# An antibody Fv against a YCII-related domain protein

## The starting interface

The starting design was an antibody Fv modelled against a largely helical face of a YCII-related domain-containing protein from Pseudomonadota.

Target: MRWVAIFEPMPQMHAIREQFEPAHLAYLRANQKEILLAGGLRENESAPFGGGLWVLAEMSKARAVELVEQDPYFIHSKRGYKLLQWGKALQEISVTL

Starting design: VH: QVQLVQSGAEVKKPGSSVKVSCKASGGSFSKQPLSWVRQAPGQGLEWMGWILAFIGMTNYAQKFQGRVIITADESSNTAYMELNSLKSEDTAVYYCAKFGGPVSDDSGDHLLGALDIWGQGTMVTVSS VL: DIVLTQTPLSLPVSLGDQASISCRSSQSLVSSNGTTYLHWYLQKPGQSPKLLIYKASNRASGVPDRFSGSGSGTDFTLKISRVEAEDLGVYFCSQDIQSPPITFGAGTKLELK

Modelled complex:
Amino acid sequence: MRWVAIFEPMPQMHAIREQFEPAHLAYLRANQKEILLAGGLRENESAPFGGGLWVLAEMSKARAVELVEQDPYFIHSKRGYKLLQWGKALQEISVTL
Amino acid sequence: QVQLVQSGAEVKKPGSSVKVSCKASGGSFSKQPLSWVRQAPGQGLEWMGWILAFIGMTNYAQKFQGRVIITADESSNTAYMELNSLKSEDTAVYYCAKFGGPVSDDSGDHLLGALDIWGQGTMVTVSS
Amino acid sequence: DIVLTQTPLSLPVSLGDQASISCRSSQSLVSSNGTTYLHWYLQKPGQSPKLLIYKASNRASGVPDRFSGSGSGTDFTLKISRVEAEDLGVYFCSQDIQSPPITFGAGTKLELK
């Protein structure tokens, strides 16, 4: 079963993104076999991206924690997050986003 | 367990540069930051910067920005710290130190996150 | 940068004494998950620093249970229940909640009377 990481919004994330987004994207790309989907969350198109969501491959909770906490965004902000197990409802369907 | 072994002591003249190495043994650099920390004689600890070796990203303390270059060679499992334009105030022991990896304790699973493995230190003396 | 203030700077003891070392932070070291990013190191004479306590209260591997860390927010304490000869040296607190940079306290020298 896969994990989902849900990242808490925080006011200073704008400054963190401005400074560390290239490193964050390099991190995501380097780990794309394990971090299957990653994206920012915002309330609407006029709101800034404050939170984030990752879908992780099948792994141990310890590995999921390692992936989250090695992210440049986490290293520089210590932003809060939750790790929840996630079940894919339609196992036979592949999705390209 | 990973061990960090640093290059030997150096004596340098003001205005020159020094490059200290830090080789990991008993395993490779993990995907955690590797820091450089210095200590002048009789003084406290001063963080200089770190590298995330697998993506090549560095961050430096403002005091050293423009004078320090931290690099890593993944194939030799070795990190380097180069300090340029040396002054007598740069006389210190220079340590490499690595963030701890995953642990399971009373709080559950997490990264240790503190500097849990330190090199033996490299004395750099800057004198005319 | 986050400033860590250690008191006392020098702590003379007799072997077997209880010792207590304080570290105060200029800002909270607690994340929104409730994790505290305050760590303690011991540097014995002629040696590299060694991690004792991570995240305020967790003993590092091999650290005897006579060492305990406590505190929250901005005020932290390292206690040694019975000082032994191998405990002598300089104790540093450190934080990495706002990194970079990592910062350290000035140190507390634990020494014999």

Numbering runs sequentially along each chain. Heavy-chain CDR-H2 laid Phe54, Ile55 and Met57 against the target helix spanning Phe20 to Ala30, while CDR-H3 followed a second helix past Ala62, Glu66 and Glu69. Heavy-chain Pro33 and Trp50 met target Ile75, and the light chain gathered around target His76, Lys78 and Gly80.

Every structure here, and every gain, loss or tie, is a computational estimate rather than a measurement. Each step was compared with the baseline, the best design up to that point.

## CDR-H3 and neighboring loops

Step 1 combined heavy-chain H110V with light-chain I97L, and the pair was inferior by the score. His110 had grazed target Val65 and Glu69, and Ile97 had packed against target Lys78. The mutant could not be placed reliably on the target, so its contacts offered no explanation, and neither mutation could be blamed alone.

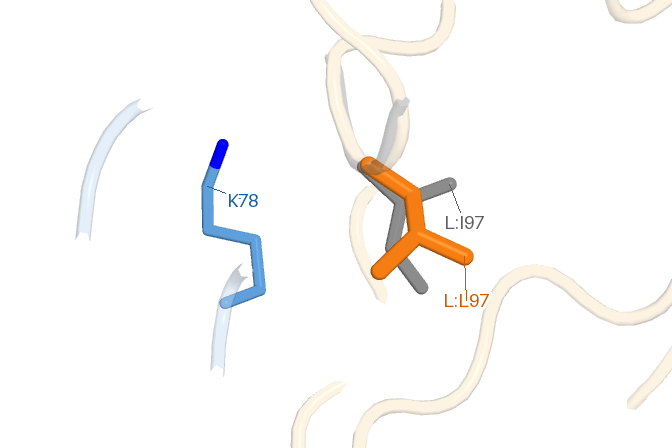
Light-chain I97L beside target Lys78, with the old side chain in gray, the new one in orange and the target in blue. Dashes in these pictures mark polar contacts in a single prediction; a bond that most other predictions lack is treated as absent in the text.

In step 2, heavy-chain S104N left the score about level. Neither small polar residue held a lasting target contact. Elsewhere, heavy-chain Trp50 left target His76 and light-chain Ser32 lost its hydrogen bond to target Glu8, at no evident cost. Ser104 stayed.

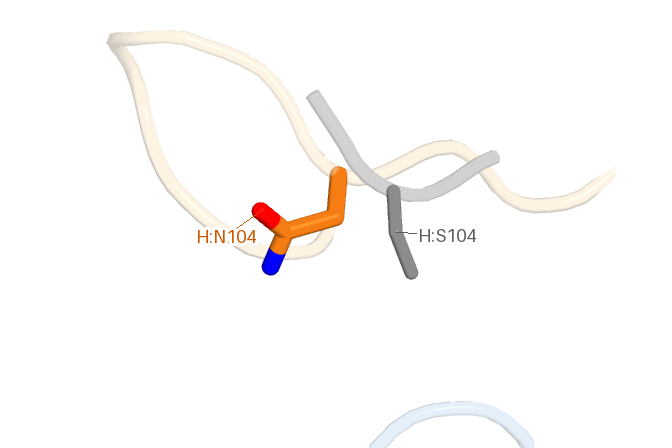
Heavy-chain S104N, with no target residue near enough to draw.

Heavy-chain D106E, in step 3, also tied with the baseline. It lengthened an acidic side chain by one carbon, but neither version engaged the target consistently, and Asp106 was retained.

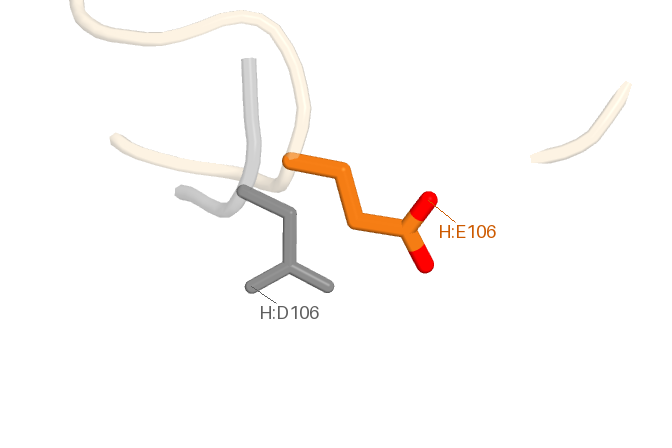
Heavy-chain D106E, with no target residue within drawing range.

Step 4 introduced heavy-chain P33R and D105E together and was superior by the score. Arg33 packed on target Ile75 as proline had. Where Asp105 had lacked a stable partner, Glu105 hydrogen-bonded to target Ser60 and made a backbone-to-backbone bond with Ala62, plausibly helped by its longer reach.

Heavy-chain Pro102 also gained packing on target Ala62, and His110 packed on and hydrogen-bonded to Glu69. In exchange, heavy-chain Leu111 left target Glu69, and target Lys78 lost its salt bridge with light-chain Asp96 and its packing with Ile97. The gain could not be divided between the mutations, and both entered the baseline.

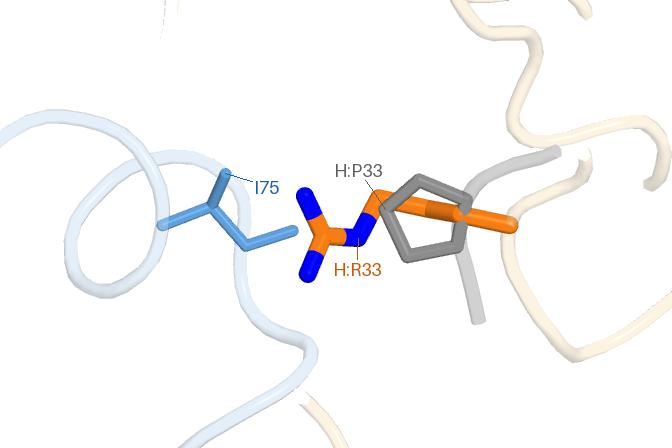
Heavy-chain P33R next to target Ile75.

## CDR-H2 and the helix around Tyr27

At step 5, heavy-chain M57L made no appreciable difference to the score. Leucine covered target Ala23 and Pro72 just as methionine did, suggesting that either medium-sized hydrophobic side chain suited the patch. Met57 remained.

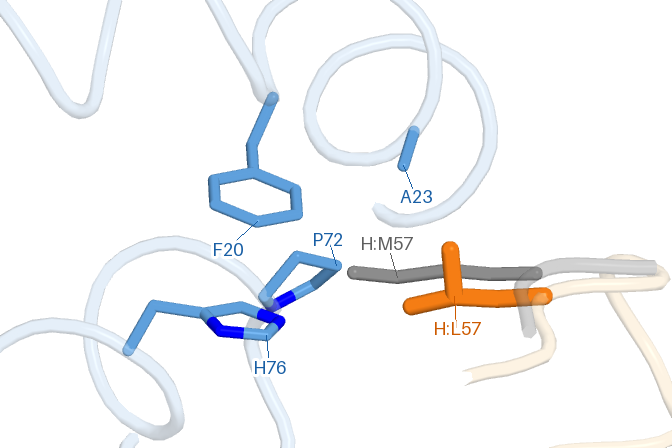
Heavy-chain M57L among target Phe20, Ala23, Pro72 and His76.

Step 6, heavy-chain I55F, proved inferior by the score. Isoleucine had packed on target Ala26 and Tyr27, whereas phenylalanine shifted along the helix to Tyr27, Ala30 and Asn31. Heavy-chain Phe54 lost Tyr27, although Leu112 picked up target Glu69. The ring probably fitted less well over the small Ala26 than the compact, branched isoleucine, which was kept.

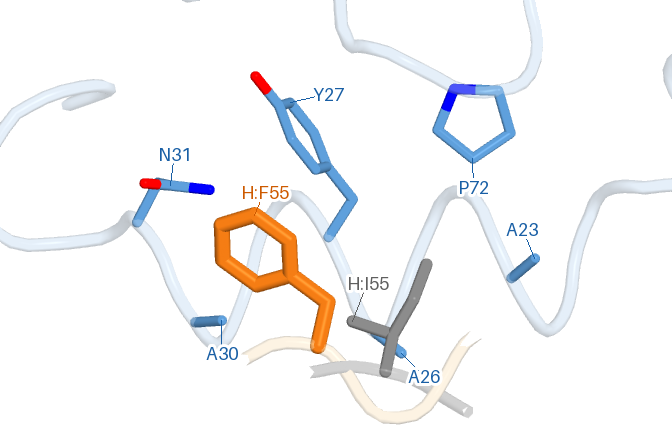
Heavy-chain I55F near target Ala26, Tyr27, Ala30 and Asn31.

## The Ser60 edge, Ile75 and Lys78

Step 7 paired heavy-chain E105Q with S107W, giving a design inferior by the score. Gln105 held neither of glutamate's bonds to target Ser60 and Ala62. Trp107 only brushed target Lys61, so its bulk bought no real packing over serine. Heavy-chain Leu112 also left target Glu66 and Gln70, despite new contacts from heavy-chain Leu111 and light-chain Asn33. Either the lost charge or the added ring might have unsettled the loop, and both mutations were dropped.

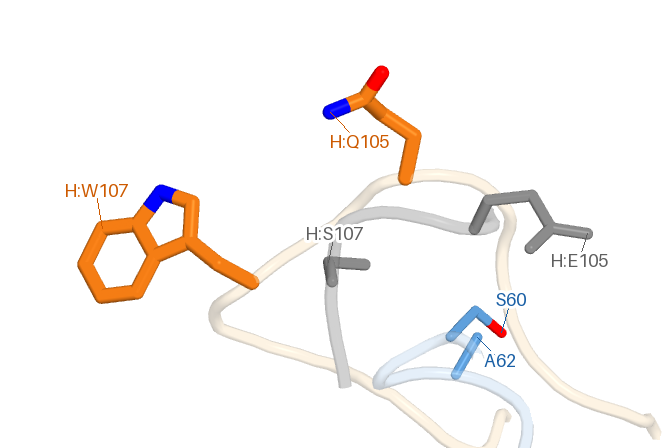
Heavy-chain E105Q and S107W, with target Ser60 and Ala62.

With light-chain D96T in step 8, the design was again inferior by the score. The backbone hydrogen bond to target Lys78 survived, but CDR-H3 rearranged. Heavy-chain Glu105 lost both target bonds and His110 lost its packing on Glu69, while Leu111 settled on target Glu66, Glu69 and Gln70. Aspartate may have helped position the neighboring loop or offset the lysine's charge, and it stayed.

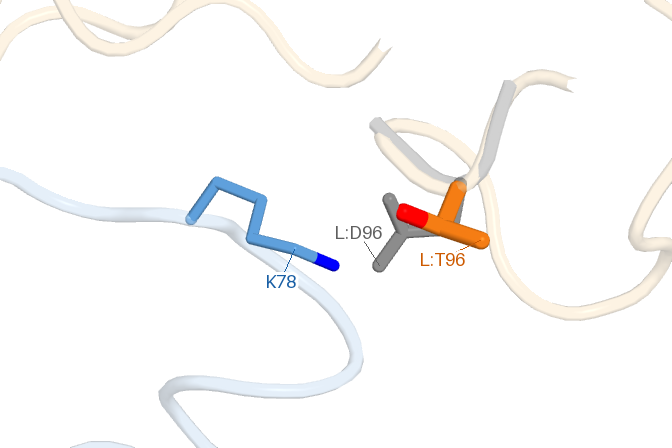
Light-chain D96T beside target Lys78.

The heavy-chain R33H mutation of step 9 scored on a par with the baseline. Histidine still packed on target Ile75, and heavy-chain Leu112 added a contact with target Glu69. Arginine was retained, though its length and full positive charge appeared dispensable.

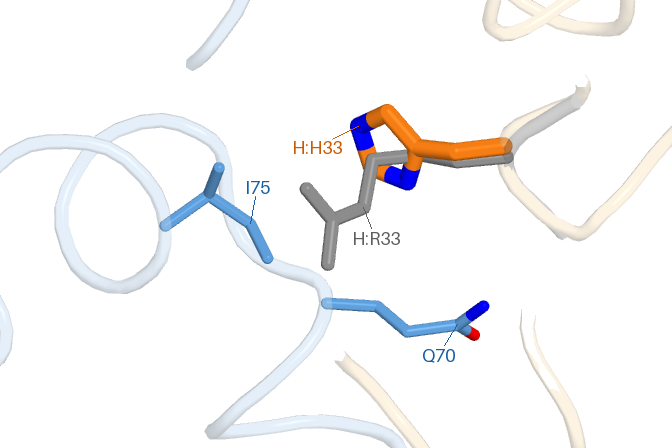
Heavy-chain R33H with target Gln70 and Ile75.

In step 10, light-chain S99E came out superior by the score and joined the baseline. Serine had made a backbone hydrogen bond to target His76. Glutamate instead packed on Ile75, and heavy-chain Glu105 gained packing on target Ser60. The longer side chain could cover a hydrophobic residue while bringing negative charge near target Lys78, a plausible reason for the gain.

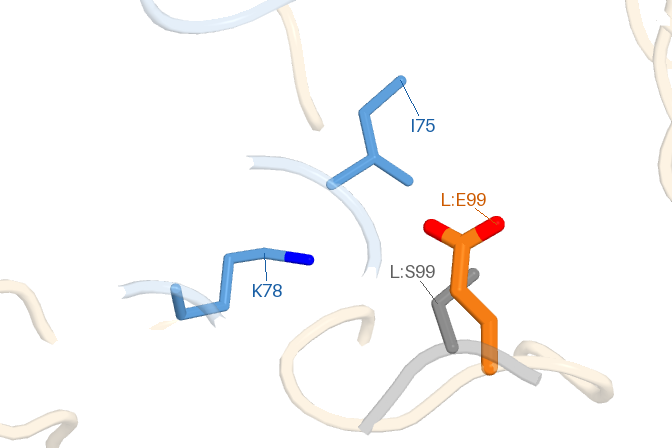
Light-chain S99E with target Ile75 and Lys78.

Step 11 tested light-chain I97L alone, and the score hardly moved. Both isomers packed on target Lys78, which the baseline's Ile97 was again touching, so Ile97 stayed. This pointed to heavy-chain H110V as the likelier problem in step 1, although the baseline had since changed.

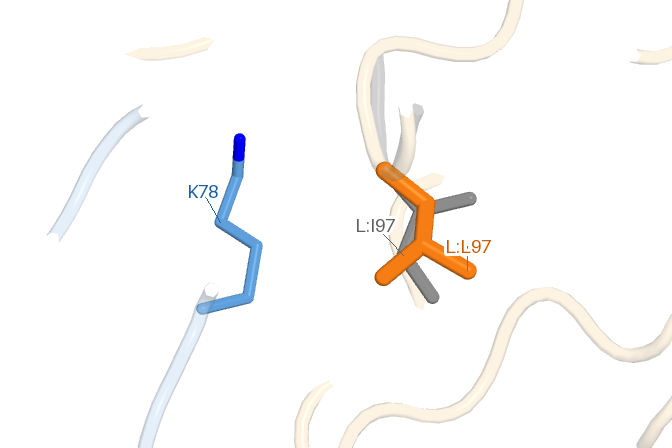
Light-chain I97L against target Lys78.

## Around Gln70 and the adjoining loops

Heavy-chain L52F, in step 12, was superior by the score and was carried forward. Leucine had touched only target Tyr27, while phenylalanine reached both Tyr27 and Gln70. The broad ring seemed to fill space between the two helices. An unfavorable approach of heavy-chain Lys31 to the like-charged target Arg63 also disappeared, which may have helped. Heavy-chain Phe54 gave up target Tyr27 and His110 gave up Val65.

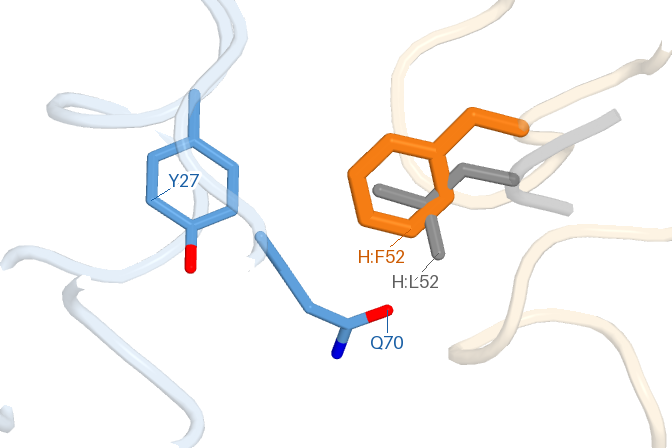
Heavy-chain L52F with target Tyr27 and Gln70.

Step 13 repeated light-chain I97L on this baseline, with an essentially unchanged score. Leucine packed on target Lys78 where isoleucine now only skimmed it, but the closer contact brought no clear benefit and was not adopted.

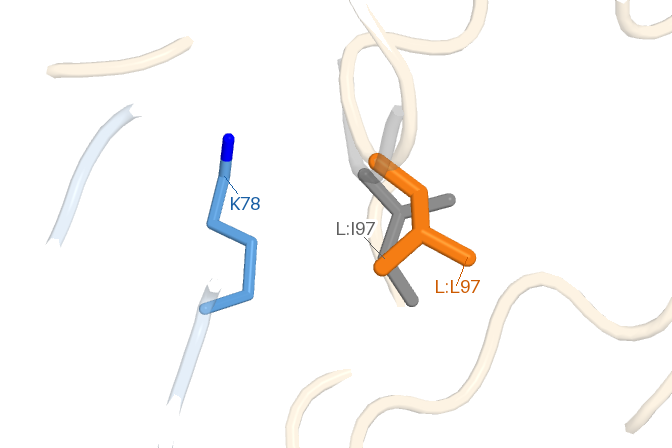
Light-chain I97L and target Lys78 in close-up.

Heavy-chain S104N returned in step 14 and was neutral by the score. Serine and asparagine each made only glancing contact with target Ala62, consistent with a peripheral position. Serine remained.

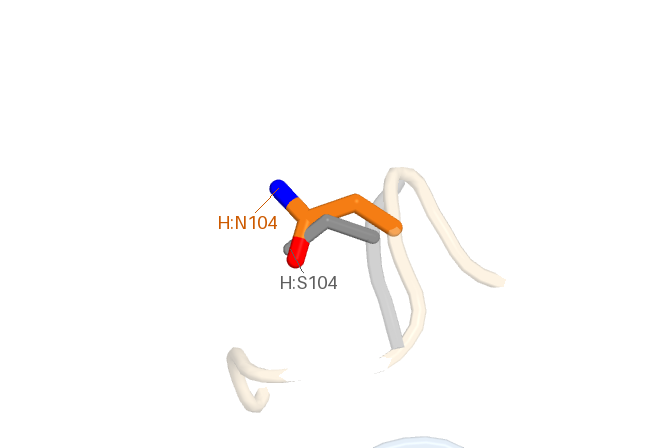
Heavy-chain S104N, with no target residue close enough to show.

Step 15 made heavy-chain L112V, which was inferior by the score. Leucine had packed on target Glu66 and Gln70, whose side chains offer nonpolar carbons beneath their polar tips. Valine kept no lasting contact, probably because it was too short to reach them.

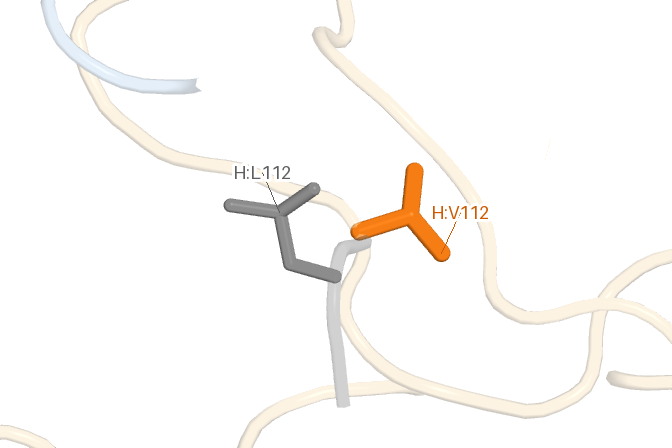
Heavy-chain L112V, with the old binder overlaid on the new pose and no target residue near enough to draw.

For step 16, heavy-chain L112K likewise gave a result inferior by the score. Despite its charge, lysine formed no stable contact with target Glu66 or any other target residue, and heavy-chain Leu111 moved onto Glu66 and Glu69. Together, the two substitutions suggested that the site needed both reach and a nonpolar tip. Leu112 stayed.

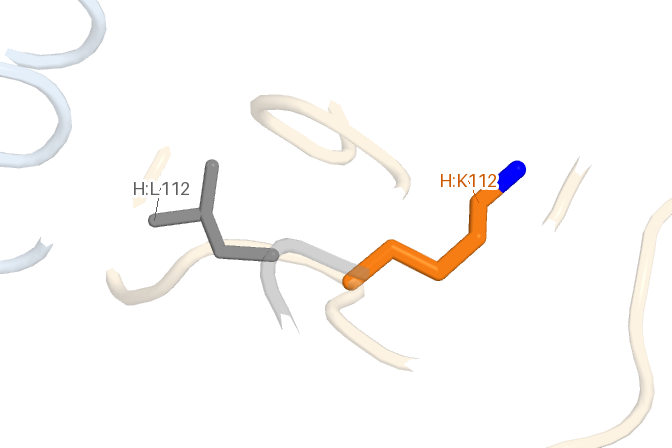
Heavy-chain L112K, with the old binder superimposed on the new pose and no target residue within drawing range.

## The Ile75 and Ala26 patches

Light-chain E99Y, in step 17, was inferior by the score. In the current baseline, Glu99 both packed on target Ile75 and formed a salt bridge with Lys78. Tyrosine preserved the packing but lost the bridge. Since serine had also trailed glutamate, the negative charge was the likely advantage, and Glu99 was kept.

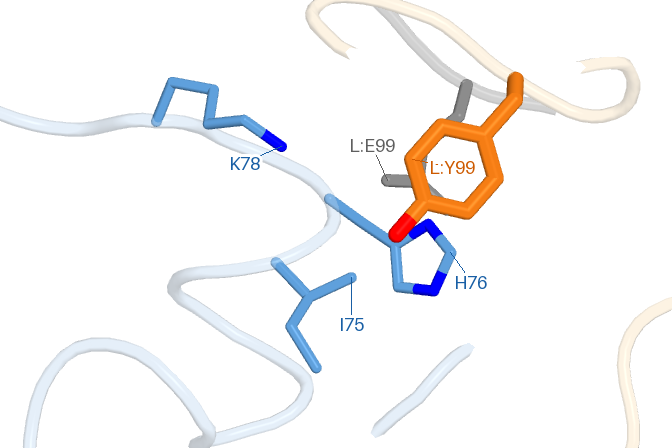
Light-chain E99Y near target Ile75, His76 and Lys78.

Step 18 tried heavy-chain I55W, and it was inferior by the score. Tryptophan retained target Tyr27 and Pro72 but, like phenylalanine, lost Ala26. Heavy-chain Phe54 also left target Asn31, and Met57 left Phe20. Both aromatic replacements thus seemed to crowd their neighbors, and Ile55 remained.

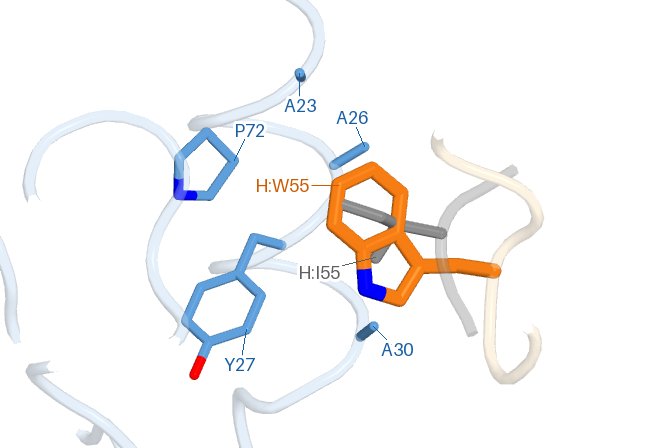
Heavy-chain I55W among target Ala23, Ala26, Tyr27, Ala30 and Pro72.

## The whole interface

The best design came from step 12 and carried heavy-chain P33R, L52F and D105E with light-chain S99E. It was far superior to the start by the score, and its interface was predicted with confidence.

Final design: VH: QVQLVQSGAEVKKPGSSVKVSCKASGGSFSKQRLSWVRQAPGQGLEWMGWIFAFIGMTNYAQKFQGRVIITADESSNTAYMELNSLKSEDTAVYYCAKFGGPVSEDSGDHLLGALDIWGQGTMVTVSS VL: DIVLTQTPLSLPVSLGDQASISCRSSQSLVSSNGTTYLHWYLQKPGQSPKLLIYKASNRASGVPDRFSGSGSGTDFTLKISRVEAEDLGVYFCSQDIQEPPITFGAGTKLELK

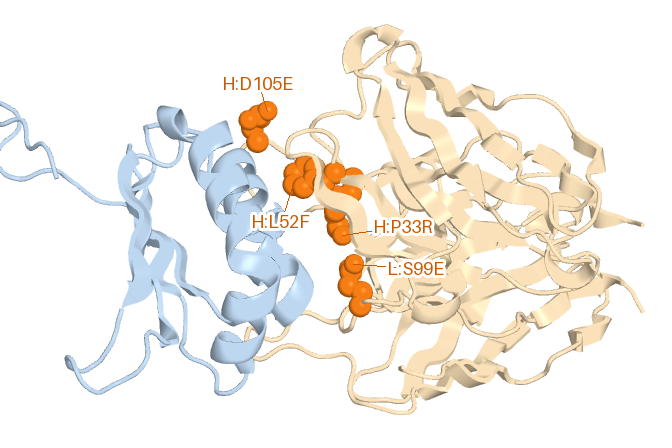
The final complex, with the target in pale blue, the binder in pale orange and side chains that differ from the start as orange spheres.

The predictions favored a carefully sized hydrophobic CDR-H2. Heavy-chain Phe52 spanned target Tyr27 and Gln70, compact Ile55 covered Ala26, Tyr27 and Pro72, and Phe54 lay on Ala30 and Asn31. Position 57 accepted methionine or leucine over target Ala23 and Pro72.

Along the second helix, they favored heavy-chain Leu112 on target Glu66 and Gln70. They also supported keeping Glu105 at target Ser60 and Ala62 and His110 at Glu69, though those positions were changed only in paired mutations.

At target Ile75 and Lys78, the preferred arrangement combined packing with negative charge, supplied by light-chain Glu99, with Asp96 alongside. Heavy-chain positions 33, 104 and 106 and light-chain position 97 tolerated the single substitutions tried.

The predictions argued against aromatic bulk at heavy-chain 55, a shorter or positively charged side chain at heavy-chain 112, and removal of the acids at light-chain 96 and 99.